# Tuning a nanobody against nucleoredoxin-like protein 2

The target is nucleoredoxin-like protein 2 from the horseshoe crab Limulus polyphemus.

Target sequence: MELIKETKLIKRDKSEVEAKEFLRNKDLVGFFFGNRSCPWCLGFTSYLDDIYLKLQKQGASFEVVLISSDDKEEAMFGYMDQMEIGWPAIPFNSDVRQKLIQLYDVQAIPALIVVKKDGTVVTKDGVEELEEKEVEAFSEWSR

Starting nanobody: EVQLVESGGGLVQAGGSLRLSCVASGIISRSDPLAWYRQPPGNERDWVATIYRTVGAYADSVKGRFTVSRDNAKNTLYLQMNSLEPEDTATYYCWDRKNKIWGQGTLVTVSS

The site is mostly helical. One stretch of the target presents P39, W40, L42, G43, F44, S46, Y47 and D50, and another presents the acidic E131, E132 and E134. Numbering is sequential along each chain and follows no antibody scheme.

All structures and binding outcomes here are predicted, not measured. Each variant is made from, and compared with, the best design so far, called the template.

## 1. R97S

The sequence containing R97S is predicted to bind more loosely. In CDR3, R97 lies against target W40 and forms a salt bridge with target E131. Serine has neither the reach nor the charge, a plausible cause, although the variant cannot be placed reliably on the target.

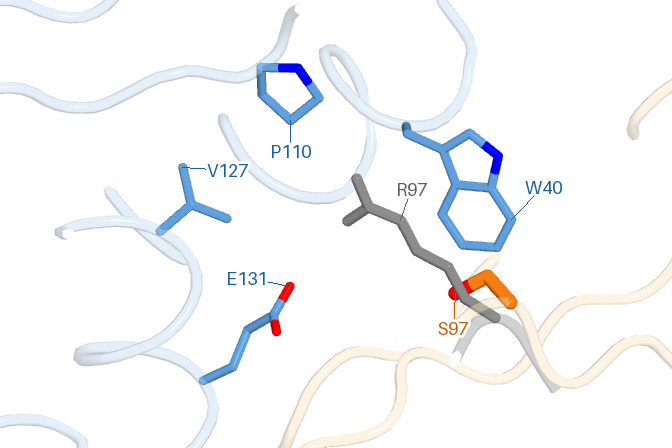
R97S laid onto the template's pose, with the old side chain gray, the new one orange, and target W40, P110, V127 and E131 blue. These views use one predicted model apiece and draw its polar contacts as dashes; the discussion ignores those that don't recur across predictions.

## 2. T50V

Given T50V, predicted binding rises sharply. The CDR2 threonine touches target W40 and G43, while valine touches P39 and W40. Replacing a hydroxyl with a methyl preserves size and probably suits these nonpolar rings better. This variant becomes the template.

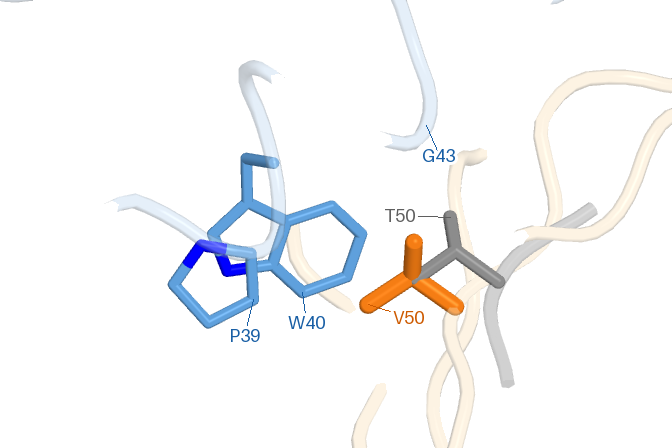
T50V beside target P39, W40 and G43.

## 3. P33A

The computed verdict on P33A is a severely impaired binder. P33, in CDR1, rests on target W40 and E131, and with alanine no dependable pose emerges. The proline ring may supply both contact surface and loop rigidity.

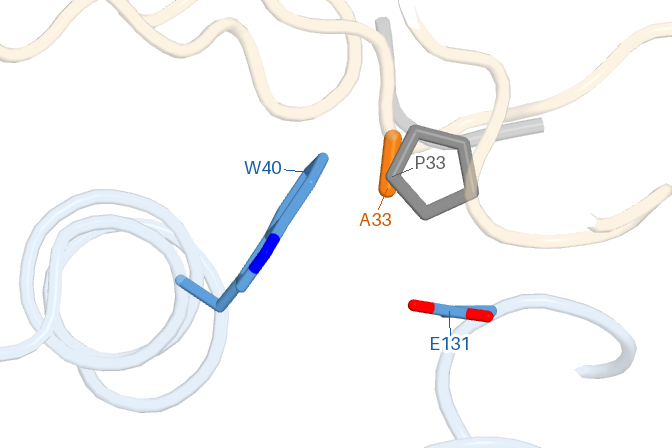
P33A with target W40 and E131.

## 4. V55L

For this binder, V55L is predicted to hinder binding. The CDR2 side chain shifts from target S46 and Y47 to Y47 and D50, and binder Y52 gains a hydrogen bond to the target's W40 backbone. A longer hydrocarbon may be a poor neighbor for the charged aspartate.

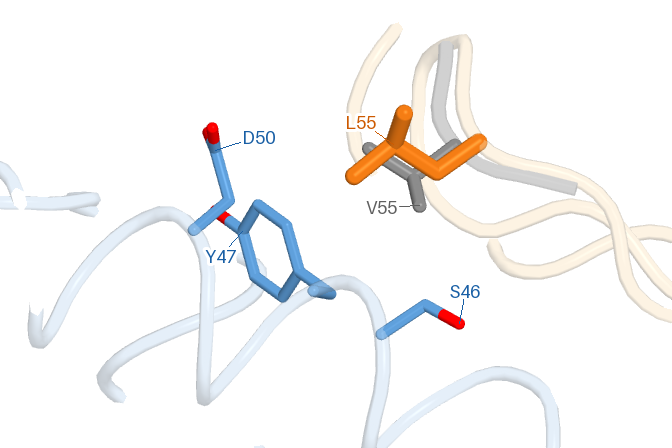
V55L near target S46, Y47 and D50.

## 5. R53H and V55H

The sequence containing R53H and V55H is expected to bind more tightly. In CDR2, H53 gives up arginine's salt bridge to target E134 and hydrogen bond to the E132 backbone. It still touches target Y47 and E134 and bonds to the E131 backbone, and it adds a hydrogen bond to Y47.

Binder H55 keeps valine's contacts and adds hydrogen bonds to target S46 and D50. Polar rings appear to suit this patch, though neither change can be credited alone. Both enter the template.

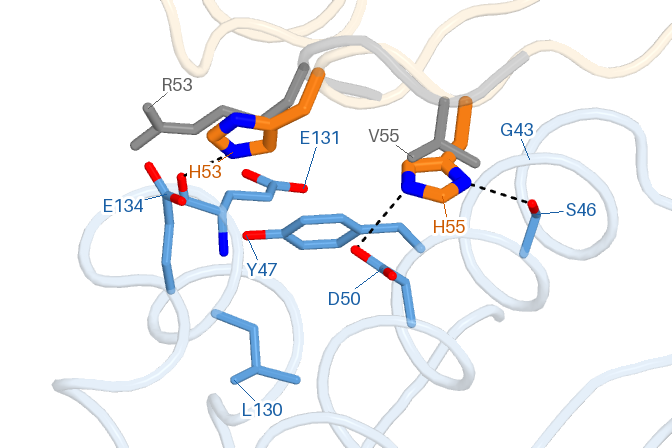
R53H and V55H among target S46, Y47, D50, E131 and E134.

## 6. K98Y

With K98Y, modelled binding drops. The CDR3 lysine forms a salt bridge with target E132, whereas tyrosine finds no lasting partner. Losing a positive charge beside this acidic stretch is the likely cost.

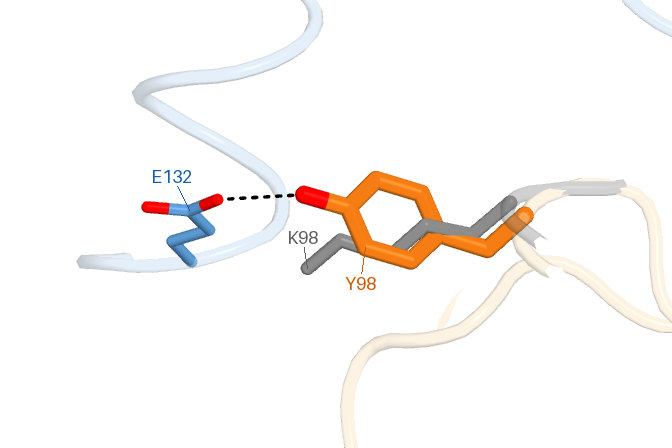
K98Y with target E132.

## 7. A35T and A57L

For A35T with A57L, the predicted verdict is a much poorer binder. A35 in CDR1 touches target W40, and A57 in CDR2 touches target L42. Larger side chains may crowd these spots, but the variant's pose is uncertain and the two effects cannot be separated.

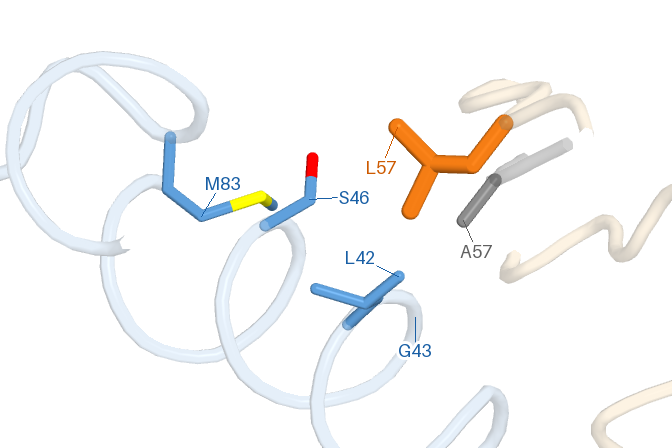
A57L near target L42, G43, S46 and M83.

## 8. Y52I

Y52I helps predicted binding. Isoleucine keeps the CDR2 tyrosine's contacts with target W40, G43, F44 and Y47, while both this position and binder P33 lose touch with target E131. A compact, nonpolar side chain may fit this aromatic surface more comfortably. The change is carried forward.

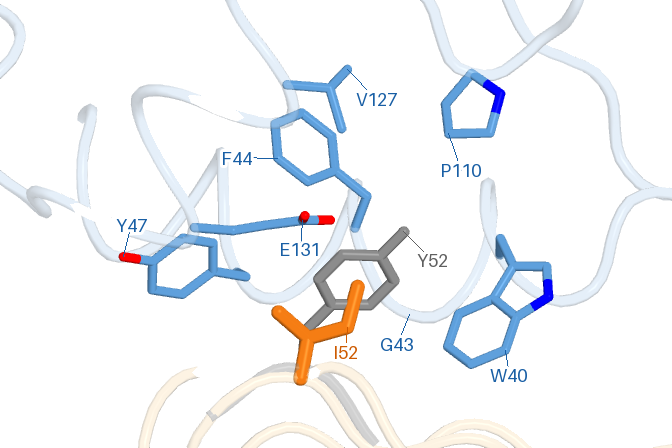
Y52I among target W40, G43, F44, Y47 and E131.

## 9. S31I

The sequence containing S31I is predicted to bind far more loosely. S31, in CDR1, hydrogen-bonds to target E132. Isoleucine makes no stable contact, and binder I52 comes away from target W40, suggesting that the bulkier residue disturbs the fit nearby.

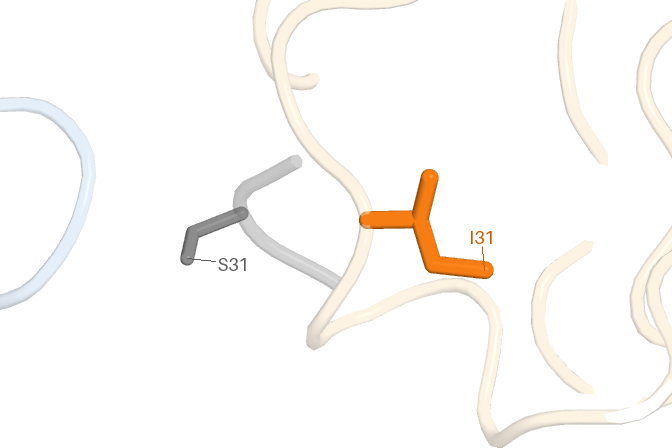
S31I with the template laid onto the new pose, and no target residue close enough to draw.

## 10. S31G

Given S31G, computed binding stays about level, and the template keeps serine. Glycine loses the bond to target E132 and only grazes E131, which binder P33 now contacts again. That bond therefore seems dispensable, pointing to bulk or hydrophobicity as isoleucine's problem.

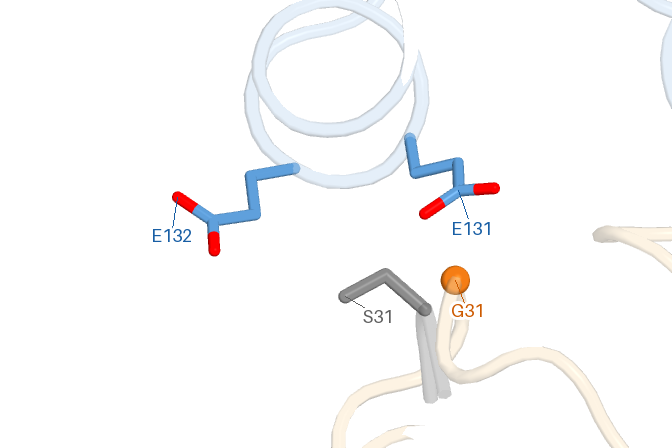
S31G near target E131 and E132.

## 11. H55S

The modelled verdict on H55S is a roughly equivalent binder, so histidine stays. Serine still touches target S46 and Y47 and hydrogen-bonds to D50, although the bond to S46 disappears and binder I52 loses target W40. Bonding to the aspartate may matter more than having a ring.

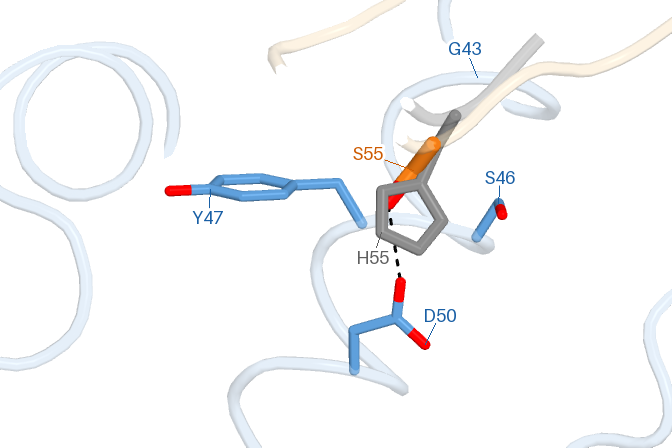
H55S beside target G43, S46, Y47 and D50.

## 12. I52W and H55Q

Together, I52W and H55Q greatly hinder predicted binding. Tryptophan adds target V127 and E131 to isoleucine's contacts, and binder P33 also reaches E131, but binder R97 loses its salt bridge there. Glutamine keeps target S46 and Y47 but loses D50. Either loss could contribute, and wider contact is evidently no guarantee of improvement.

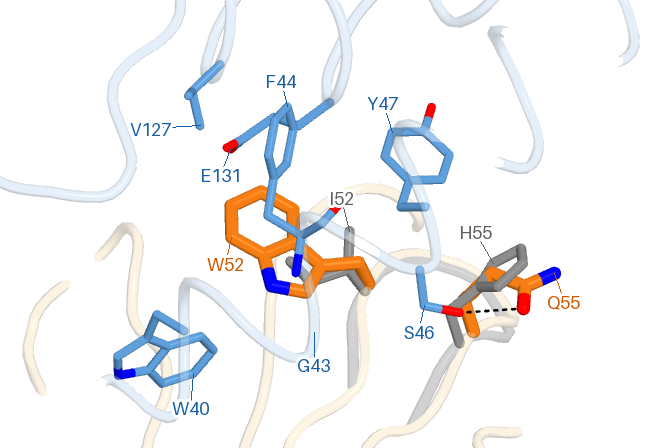
I52W and H55Q among target W40, F44, S46, Y47, V127 and E131.

## 13. L34G and H55F

The sequence containing L34G and H55F is expected to bind much more loosely. Phenylalanine covers the same residues as histidine but cannot hydrogen-bond to target S46 or D50. Position 34, in CDR1, only brushes target W40 either way, so glycine might act by loosening the nanobody's fold. Binder I52 gains target E131, and binder K98 loses its salt bridge. Neither change can be singled out.

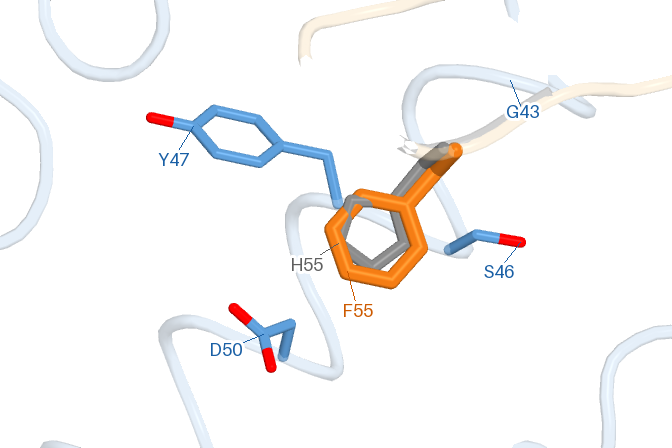
H55F with target G43, S46, Y47 and D50.

## 14. K98R

With K98R, predicted binding holds about steady, and lysine is kept. The salt bridge to target E132 gives way to a glancing contact. Since tyrosine fares worse here, nearby positive charge may count for more than a particular bridge.

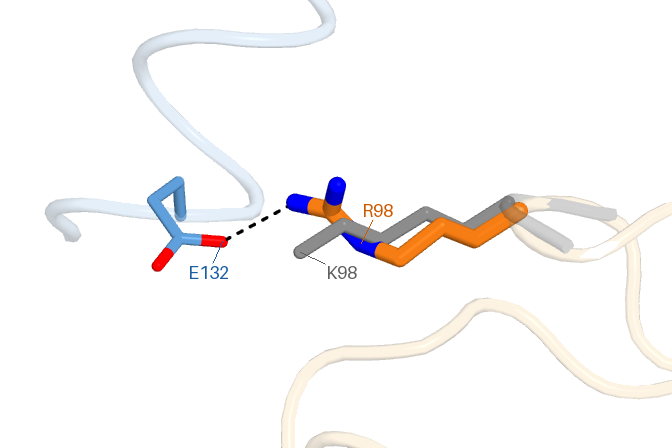
K98R near target E132.

## 15. P33R

The computed verdict on P33R is an impaired binder. Arginine retains proline's contact with target W40 and forms a salt bridge to E131, which binder S31 and I52 now touch too. However, binder R97 and K98 both lose their salt bridges, suggesting that the new charge competes with those already present.

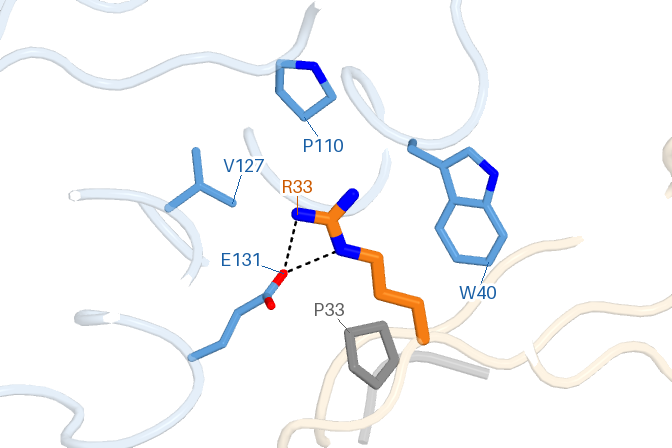
P33R among target W40, P110, V127 and E131.

## 16. R97M

For this binder, R97M is predicted to hinder binding severely. Methionine still lies against target W40 but cannot form the salt bridge to E131. Although binder S31 gains target E131, binder A35 and V50 lose their hold on the target's P39 and W40 patch. Arginine's charge may help seat the wider interface.

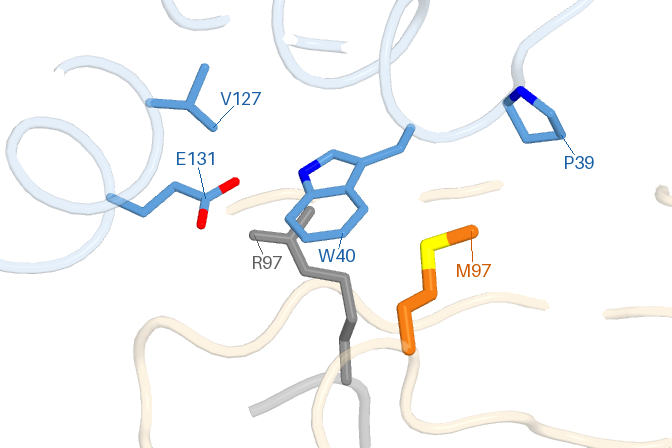
R97M with target P39, W40, V127 and E131.

## 17. V50A

The sequence containing V50A is modelled as binding far more loosely. Alanine reaches target W40 but no longer P39, and binder A35 also loses W40. Together with T50V, this suggests that the position needs both valine's volume and its nonpolar character.

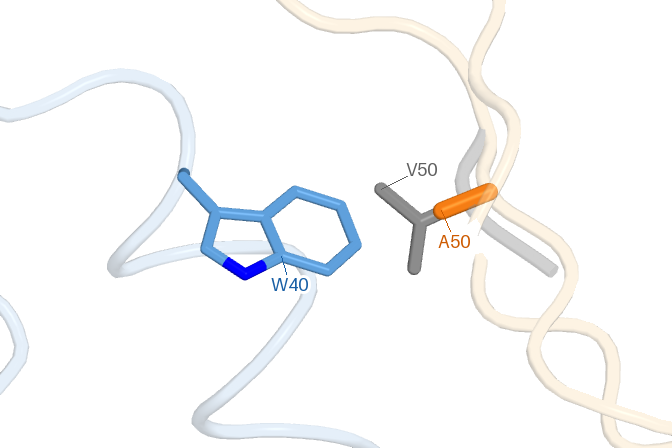
V50A beside target W40, with the template laid onto the new pose.

## 18. I52T

Given I52T, predicted binding drops. Threonine retains target F44 and Y47 but loses W40 and G43, while binder P33 regains target E131. The smaller, more polar side chain probably covers this surface too sparsely.

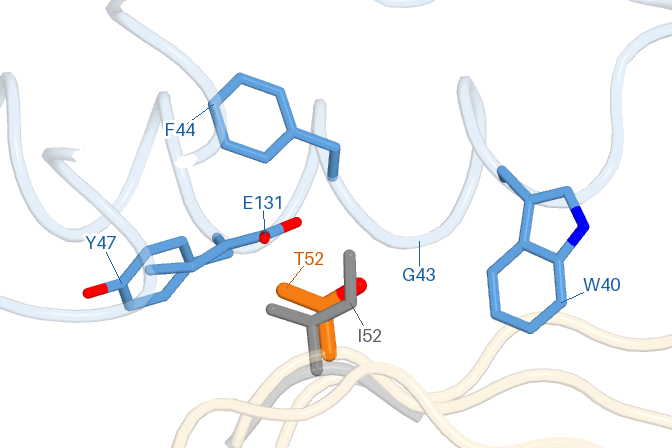
I52T near target W40, G43, F44, Y47 and E131.

## What this target wants from a binder

The best design is variant 8, carrying T50V, Y52I, R53H and V55H. It is predicted to bind far better than the starting nanobody, and its interface is modelled with confidence.

Final sequence: EVQLVESGGGLVQAGGSLRLSCVASGIISRSDPLAWYRQPPGNERDWVAVIIHTHGAYADSVKGRFTVSRDNAKNTLYLQMNSLEPEDTATYYCWDRKNKIWGQGTLVTVSS

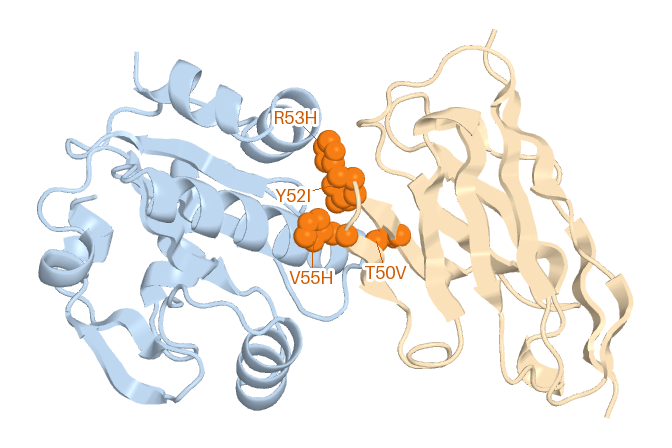
The final complex, with the target pale blue, the binder pale orange and side chains that differ from the start as orange spheres.

The predictions favor surrounding target W40 with binder P33, A35, V50, I52, W95 and R97. Medium, branched, nonpolar side chains do best at 50 and 52. Toward target S46, Y47 and D50, they favor hydrogen bonding, with histidine at binder 53 paired with histidine or serine at 55. Facing target E131 and E132, they favor arginine at binder 97, lysine or arginine at 98, and a small residue at 31.

They disfavor removing those CDR3 charges, replacing binder P33, putting small or polar residues at 50 or 52, and adding hydrophobic bulk at 31 or 55. Tryptophan at 52, glycine at 34 and larger residues at 35 and 57 also warrant caution, though each appears only alongside another change.